# Side-chain edits in a minibinder against a bacterial enolpyruvate transferase domain

The starting design was an 82-residue minibinder modelled against a bacterial enolpyruvate transferase domain-containing protein. All structures and outcomes here were computed, and none was checked by experiment.

Target sequence: MSTQRNYQVLPGGNITGQIRVPGDKSISHRAVIFGAIADGITEVTGFLEGEDALATLSAFRQMGVTIEGPDAGKVMIHGVGIHGLSAPTTPLDLGNSGTSMRLLCGLLSGQAFNSTLIGDSSLAKRPMGRVIDPLAKMGSVVASNEGRLPLHVQGGNTLYAMEYALPMASAQVKSCLLLASLYAEGATTTIEPAPTREHL

Starting design: DYAAADFVVKKDDKRVAFFVDAASPKKNDDGTYDYNFLALVAKRKGDKSDKPKFVAGTIPLGPDDKVSISLDDDKVTITVTS

In silico complex, binder last:
Amino acid sequence: MSTQRNYQVLPGGNITGQIRVPGDKSISHRAVIFGAIADGITEVTGFLEGEDALATLSAFRQMGVTIEGPDAGKVMIHGVGIHGLSAPTTPLDLGNSGTSMRLLCGLLSGQAFNSTLIGDSSLAKRPMGRVIDPLAKMGSVVASNEGRLPLHVQGGNTLYAMEYALPMASAQVKSCLLLASLYAEGATTTIEPAPTREHL
Amino acid sequence: DYAAADFVVKKDDKRVAFFVDAASPKKNDDGTYDYNFLALVAKRKGDKSDKPKFVAGTIPLGPDDKVSISLDDDKVTITVTS
């Protein structure tokens, strides 16, 4: 007989203002994304773990999010809501960050504007079909250079939720689809029976 | 990436995006490990008056635990099944 434990998490009622999130490499990208599209100010401490985290900050600044820092490991993110991002005026350069590429590709699929994702020579060699193909099943249109960068994410499309069986899917593909699902019609549910290791 | 995420769609078009990641390699006395979680609660069709809510915290999880998320009037319930 299985057992259950329930944890009721109350967002501080009306969360307007400051939220503090501990900074580490695995959670920092997601804290920036959630902080950028939430209401209120998110404080991240322990930030500045590498170039990939800085690329994520730069991308959201280009999309109109006020972000203060990093300053002694502290970053302050002024959220704009899930429909408050602005179209970037230049391609979003994600450097070598596969994490940023996958997460932003999902998020950008839900936007009303078009965007272009580029990276350095290392990232440009990586095939992106593992992200592009499942996003297309949701209704996203991502043009690529034979499956590689640059990626041109078309905005304004209606996305549809799906149940996605991922026998070979990394957690990054799941995270990509979950972010896109914020903007999709219907429900998407992913249950991971065991934690997976976060890398690259 | 490590992610466990549930989306709940209600009549009012609300979504929950939920992420969890290991906080420490140290095992607790009961055999669980501490995990950081992030949750975002938003309306898909919200306008600028909508106020998406960001929640963060820590929850203990065992290696075989299953996590599901439910949403009722902005209360997020994390259910852990062992």

The binder's sixth strand paired, backbone to backbone, with the target's N-terminal strand from Thr3 to Val9. Its central strands lay across target helices, with binder Ala17, Leu38, Leu40 and Phe54 gathered around target Phe34. Binder Arg15 and Arg44 both hydrogen-bonded to the backbone of target Ala184. Each variant was made from, and compared with, the working design, meaning the best obtained up to that point.

## 1. R15I, L40F and S82D

The R15I/L40F/S82D variant was predicted to come out far behind the starting design. Binder Ile15 still touched target Leu182 but could not make arginine's hydrogen bond to Ala184. In the third strand, Phe40 traded target Ala38 for Ile82 and Leu182, while the terminal Asp82 added hydrogen bonds to target Ser2 and Thr3. The pose shifted, perhaps to accommodate the larger ring.

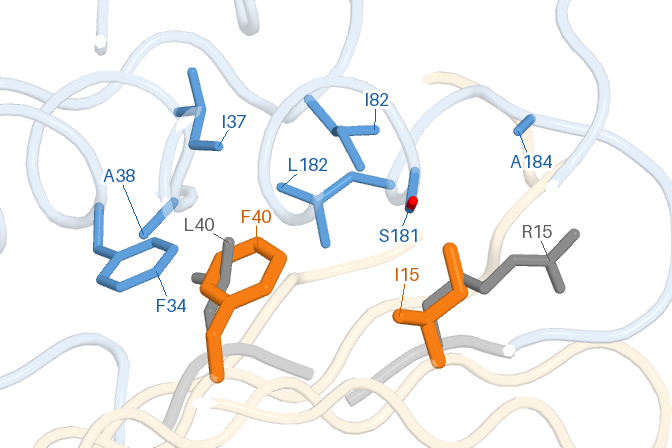
L40F and R15I near target Phe34, Ile37, Leu182 and Ala184, with old side chains gray, new ones orange and target residues blue. These views use one predicted model apiece and draw its polar contacts as dashes; the text counts only contacts that most of the models share.

## 2. D6E and V8L

Here D6E and V8L were examined, and predicted binding was essentially unaffected. Both lengthened first-strand side chains that had made little or no contact. Binder Glu6 formed a salt bridge with target Arg30 and hydrogen bonds to Ser175, and Leu8 reached target Leu178, Ser181 and Leu182. Binder Ala17 lost target Leu182, but the contacts did not fully explain the tie. Neither edit was retained.

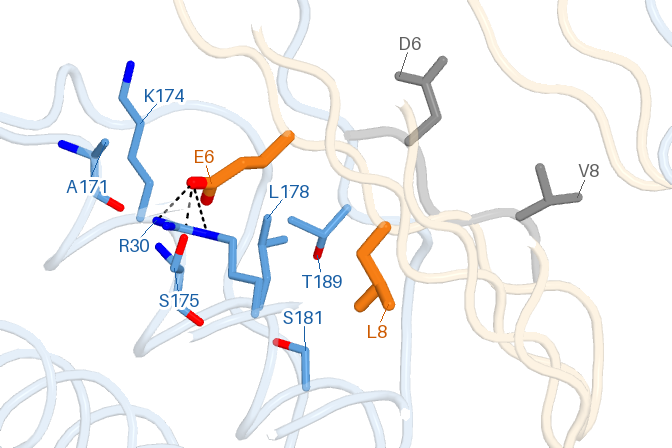
D6E and V8L near target Arg30, Ser175 and Leu178, with the old binder laid onto the new pose.

## 3. D21F and K75N

The D21F/K75N mutant looked like a large step backward in the model. In the second strand, Phe21 removed a like-charge pairing with target Asp24, but gave up the hydrogen bond to Ser26 and found no lasting contact. In the sixth, Asn75 hydrogen-bonded to target Gln8 but lost Leu10. Binder Asn36 and Leu38 also left target Ile27, suggesting a looser fit along that helix.

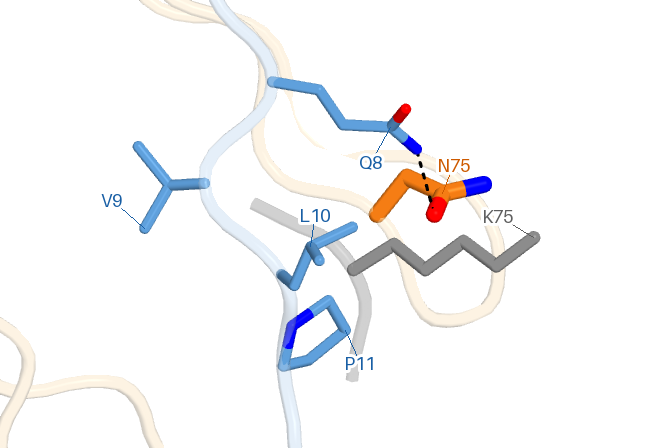
K75N beside target Gln8, Val9 and Leu10.

## 4. A17Y and L61E

Modelled with the target, the A17Y/L61E variant was seemingly a much weaker binder. Binder Ala17 had fitted against target Phe34 and Leu182, and tyrosine additionally reached Leu178 and Leu179. The pose moved, however, and binder Pro60 lost its backbone hydrogen bond to target Arg5, so the ring may have been too bulky. Binder position 61 only grazed target Arg5 with either residue.

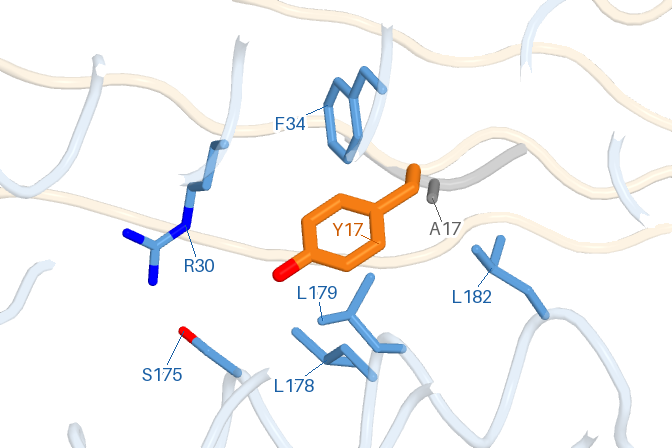
A17Y among target Phe34, Leu178, Leu179 and Leu182.

## 5. A5P and A42S

A5P with A42S seemed to diminish predicted affinity sharply. Binder Pro5 only brushed target Lys174, and proline generally suits strands poorly. The more polar Ser42 lost alanine's contact with target Ile82. Nearby, binder Arg44 lost its hold on target His83, Tyr183 and Ala184, which plausibly contributed.

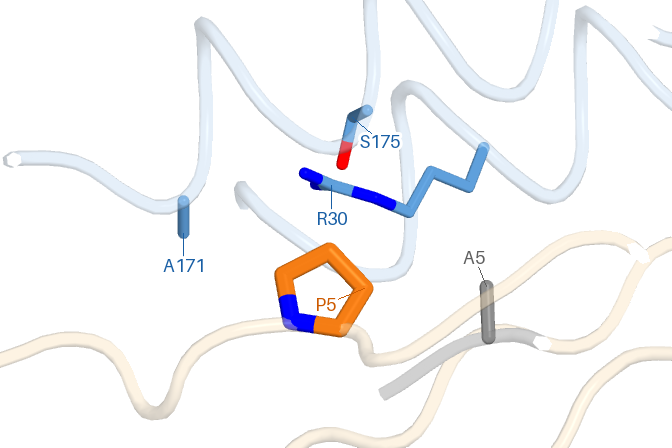
A5P near target Arg30, Ala171 and Ser175, with the old binder laid onto the new pose.

## 6. D6E and K43S

The D6E/K43S variant was predicted to come out ahead, and it became the working design. Binder Asp6 had merely grazed target Ile191, whereas glutamate, one methylene longer, paired with Arg30, hydrogen-bonded to Ser175 and lay against Leu178. Binder position 43 stayed marginal, near target Ile82, and Asp1 replaced Asp21 as the partner of target Ser26. The salt bridge was an attractive explanation, but it had also formed in variant 2 without benefit, so D6E could not take sole credit.

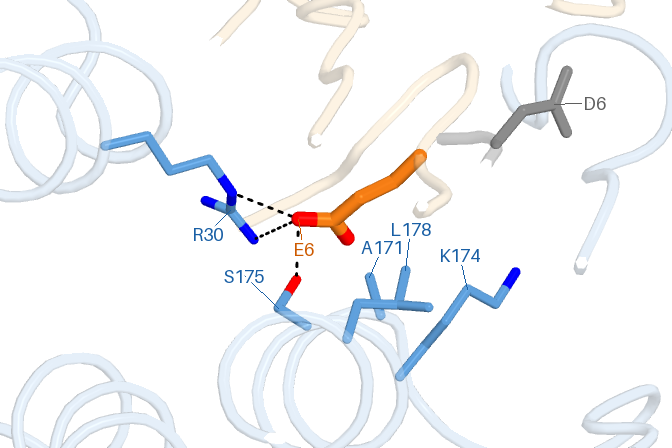
D6E near target Arg30, Ser175 and Leu178, with the old binder laid onto the new pose.

## 7. R15I and L40R

R15I and L40R were examined together, and predicted binding was greatly diminished. No reliable pose emerged, so the new contacts could not be read. Binder Leu40 had occupied a nonpolar patch formed by target Phe34, Ile37 and Ala38, where burying a charge would probably be costly. Ile15 also lacked the group that had bonded to target Ala184.

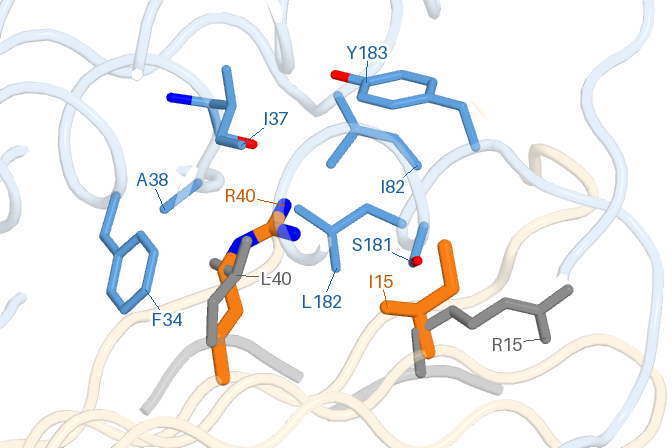
L40R and R15I near target Phe34, Ile37 and Leu182, with the variant laid onto the earlier design's pose.

## 8. A3P and K10E

In the model, the A3P/K10E mutant looked like a step backward. Both edits lay in the first strand. Binder Pro3 barely reached target Arg30 and Arg197, and Glu10 exchanged lysine's contacts with target Ala161 and Ser181 for Ala187. Binder Asp1 lost its links to target Ser26 and Arg30, possibly because proline reshaped the N-terminus.

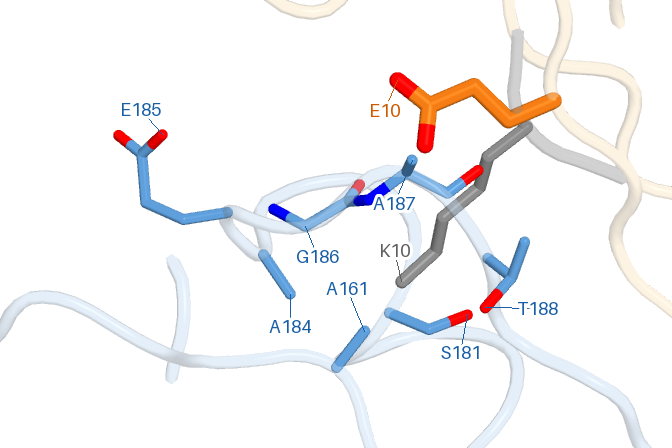
K10E near target Ala161, Ser181 and Ala187.

## 9. L38Y and R44T

The modelled L38Y/R44T variant was seemingly a far weaker binder. In the third strand, Tyr38 kept target Ile19, Ala31 and Phe34 but lost leucine's contacts with Ile27 and Arg30. In the following loop, Thr44 retained none of arginine's contacts with target His83 and Tyr183 through Glu185, presumably being too short. Either loss could have mattered.

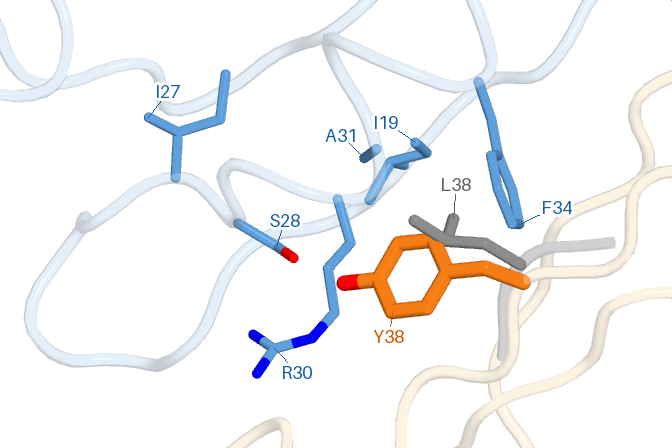
L38Y among target Ile19, Ile27, Arg30, Ala31 and Phe34.

## 10. V8L, A56S and I69V

V8L, A56S and I69V together seemed to enhance predicted affinity, and all were carried forward. Binder Val8 by now touched target Leu178 and Ser181, and leucine extended to Leu182, which binder Ala17 relinquished. Binder Ser56 touched target Ile19 as alanine had, and position 69 stayed off the interface. Fuller nonpolar packing by Leu8 was the likeliest cause, although it was not isolated.

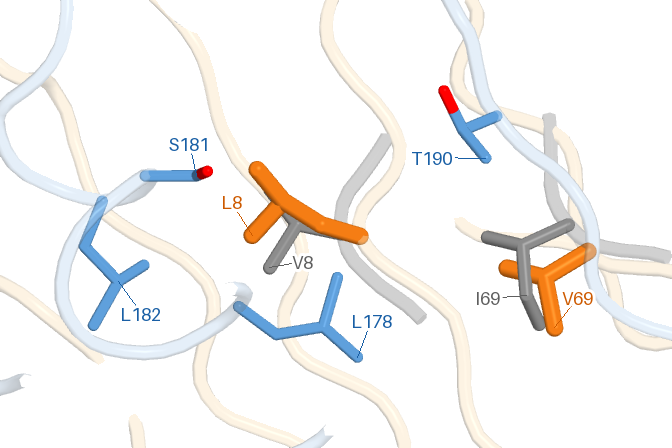
V8L and I69V, shown with target Leu178, Ser181 and Leu182.

## 11. L40I, R44T and G62S

The L40I/R44T/G62S variant was expected to fall far behind the working design. Binder Ile40 kept leucine's partners and added target Leu182, while the loop residue Ser62, like glycine, made no stable contact. Binder Thr44 only skimmed target His83 and Leu182. Losing the arginine's contacts was the most visible cost, though isoleucine's branched shape may also have fitted poorly.

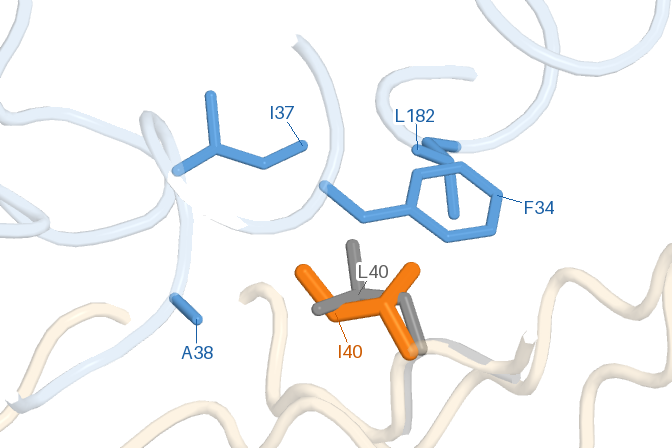
L40I against target Phe34, Ile37, Ala38 and Leu182.

## 12. Y2L and N36I

Here Y2L and N36I were examined, and predicted binding was enhanced, so both entered the working design. Binder Tyr2 had grazed target Ser26, and leucine made no lasting contact. Binder Asn36 had rested on target Pro22, whereas isoleucine only brushed Ile27. The contacts did not explain the gain, although isoleucine's preference for strands may have steadied the binder's sheet.

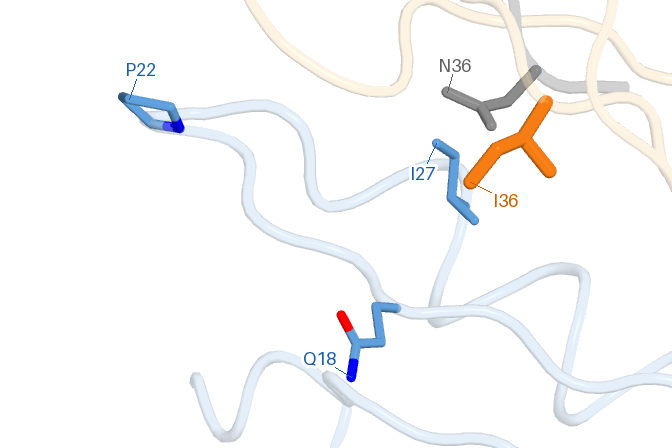
N36I near target Gln18, Pro22 and Ile27.

## 13. L38R and P63F

The L38R/P63F mutant looked much worse in the prediction. Binder Arg38 touched target Ile27 and Ala31 but lost Arg30 and Phe34, and binder Phe19 left target Ser26 and Ile27. The loop residue Phe63 scarcely reached target Arg197. A positive charge probably suited this largely nonpolar site beside target Arg30 poorly.

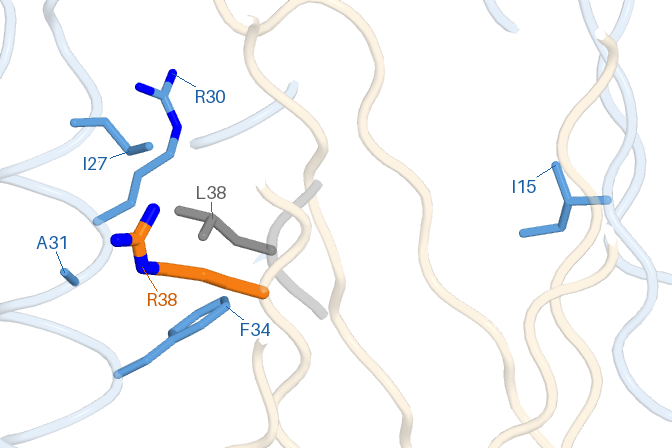
L38R near target Ile27, Arg30, Ala31 and Phe34.

## 14. L8V and Y35F

In the modelled complex, the L8V/Y35F variant was seemingly a weaker binder. Binder Leu8 had spanned target Leu178, Ser181, Leu182 and Ile191, and the shorter valine kept only Leu178. Neither ring at binder position 35 engaged the target. This supported a preference for leucine at position 8, although Y35F could have affected the fold.

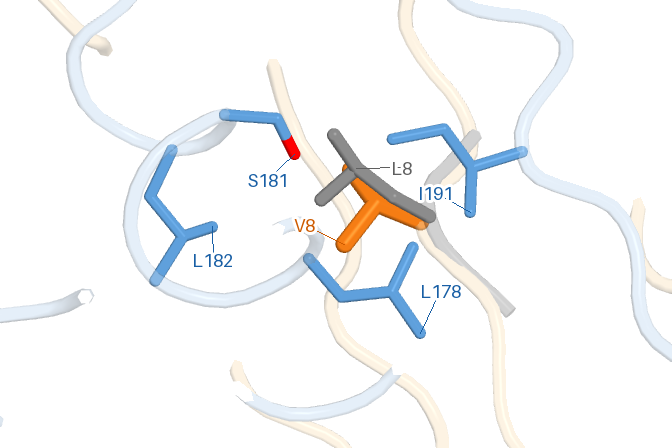
L8V near target Leu178, Ser181, Leu182 and Ile191.

## 15. A23Y, L40I and L61H

A23Y, L40I and L61H seemed to lower predicted affinity greatly. Binder Tyr23 gave its loop a new contact with target Arg197, Ile40 kept leucine's partners, and His61 lost a faint contact with target Arg5. The pose shifted, bringing binder Phe18 onto target Phe34 and parting binder Arg15 from target Leu182. The shift could not be assigned to any one edit.

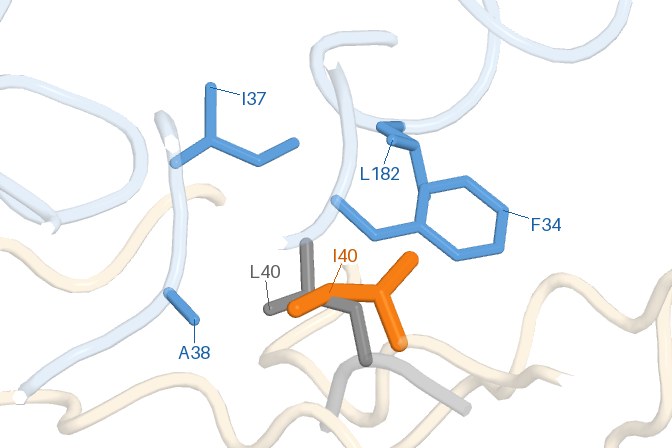
L40I beside target Phe34, Ile37 and Ala38.

## 16. F7Y and L8E

The F7Y/L8E variant was predicted to trail the working design. Binder Tyr7 lost phenylalanine's light contacts with target Leu178 and Ile191. Binder Glu8 abandoned leucine's site and only grazed target Gly186 and Ala187, consistent with a carboxylate avoiding a mostly nonpolar surface.

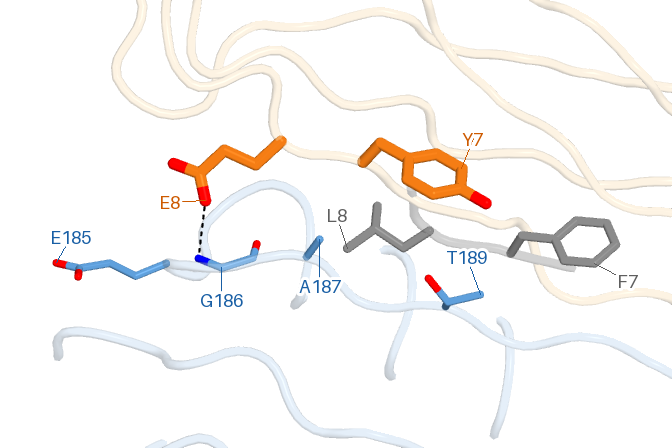
L8E and F7Y near target Glu185, Gly186 and Ala187, with the old binder laid onto the new pose.

## 17. V9I, R15L and V80A

When V9I, R15L and V80A were examined, predicted binding was diminished. Binder position 9 remained off the interface. Binder Leu15 lost the hydrogen bond to target Ala184 and barely met Leu182. In the sixth strand, Ala80 preserved backbone pairing with target Arg5 but lost valine's packing against Arg5 and Tyr7. Both losses probably counted.

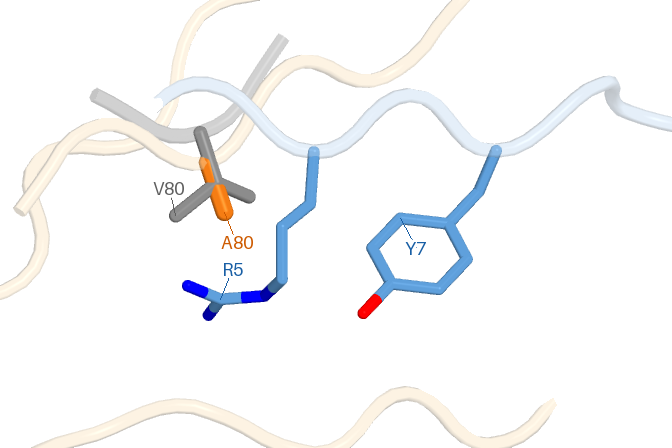
V80A beside target Arg5 and Tyr7.

## The final design

Variant 12 was the best overall, carrying Y2L, D6E, V8L, N36I, K43S, A56S and I69V. It was predicted to be far better than the starting design, with a confidently modelled interface.

Final design: DLAAAEFLVKKDDKRVAFFVDAASPKKNDDGTYDYIFLALVASRKGDKSDKPKFVSGTIPLGPDDKVSVSLDDDKVTITVTS

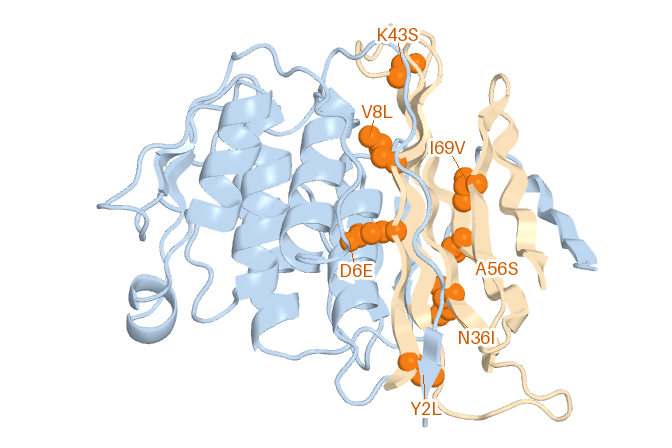
The whole final complex, with the target pale blue, the binder pale orange and side chains that differ from the start as orange spheres.

## What the target wants from a binder

Because edits always came in groups, these preferences were inferences. The predictions favored keeping binder residues 76 to 82 paired with the target's N-terminal strand, with Val80 covering target Tyr7. Around target Phe34, they favored a small residue at binder position 17 and leucines at 38 and 40, alongside the unedited Phe54. Binder Arg15 and Arg44 supplied long side chains that reached target Leu182 through Glu185. In the first strand, the favored combination was glutamate at 6, facing target Arg30 and Ser175, and leucine at 8, against target Leu178 and Leu182.

The predictions disfavored variants with aromatic rings at binder positions 17, 38 or 40, charges at 8, 38 or 40, shorter uncharged residues at 15 or 44, or prolines in the first strand. Even isoleucine at 40 appeared only in much poorer variants, and added contacts did not help when the pose shifted.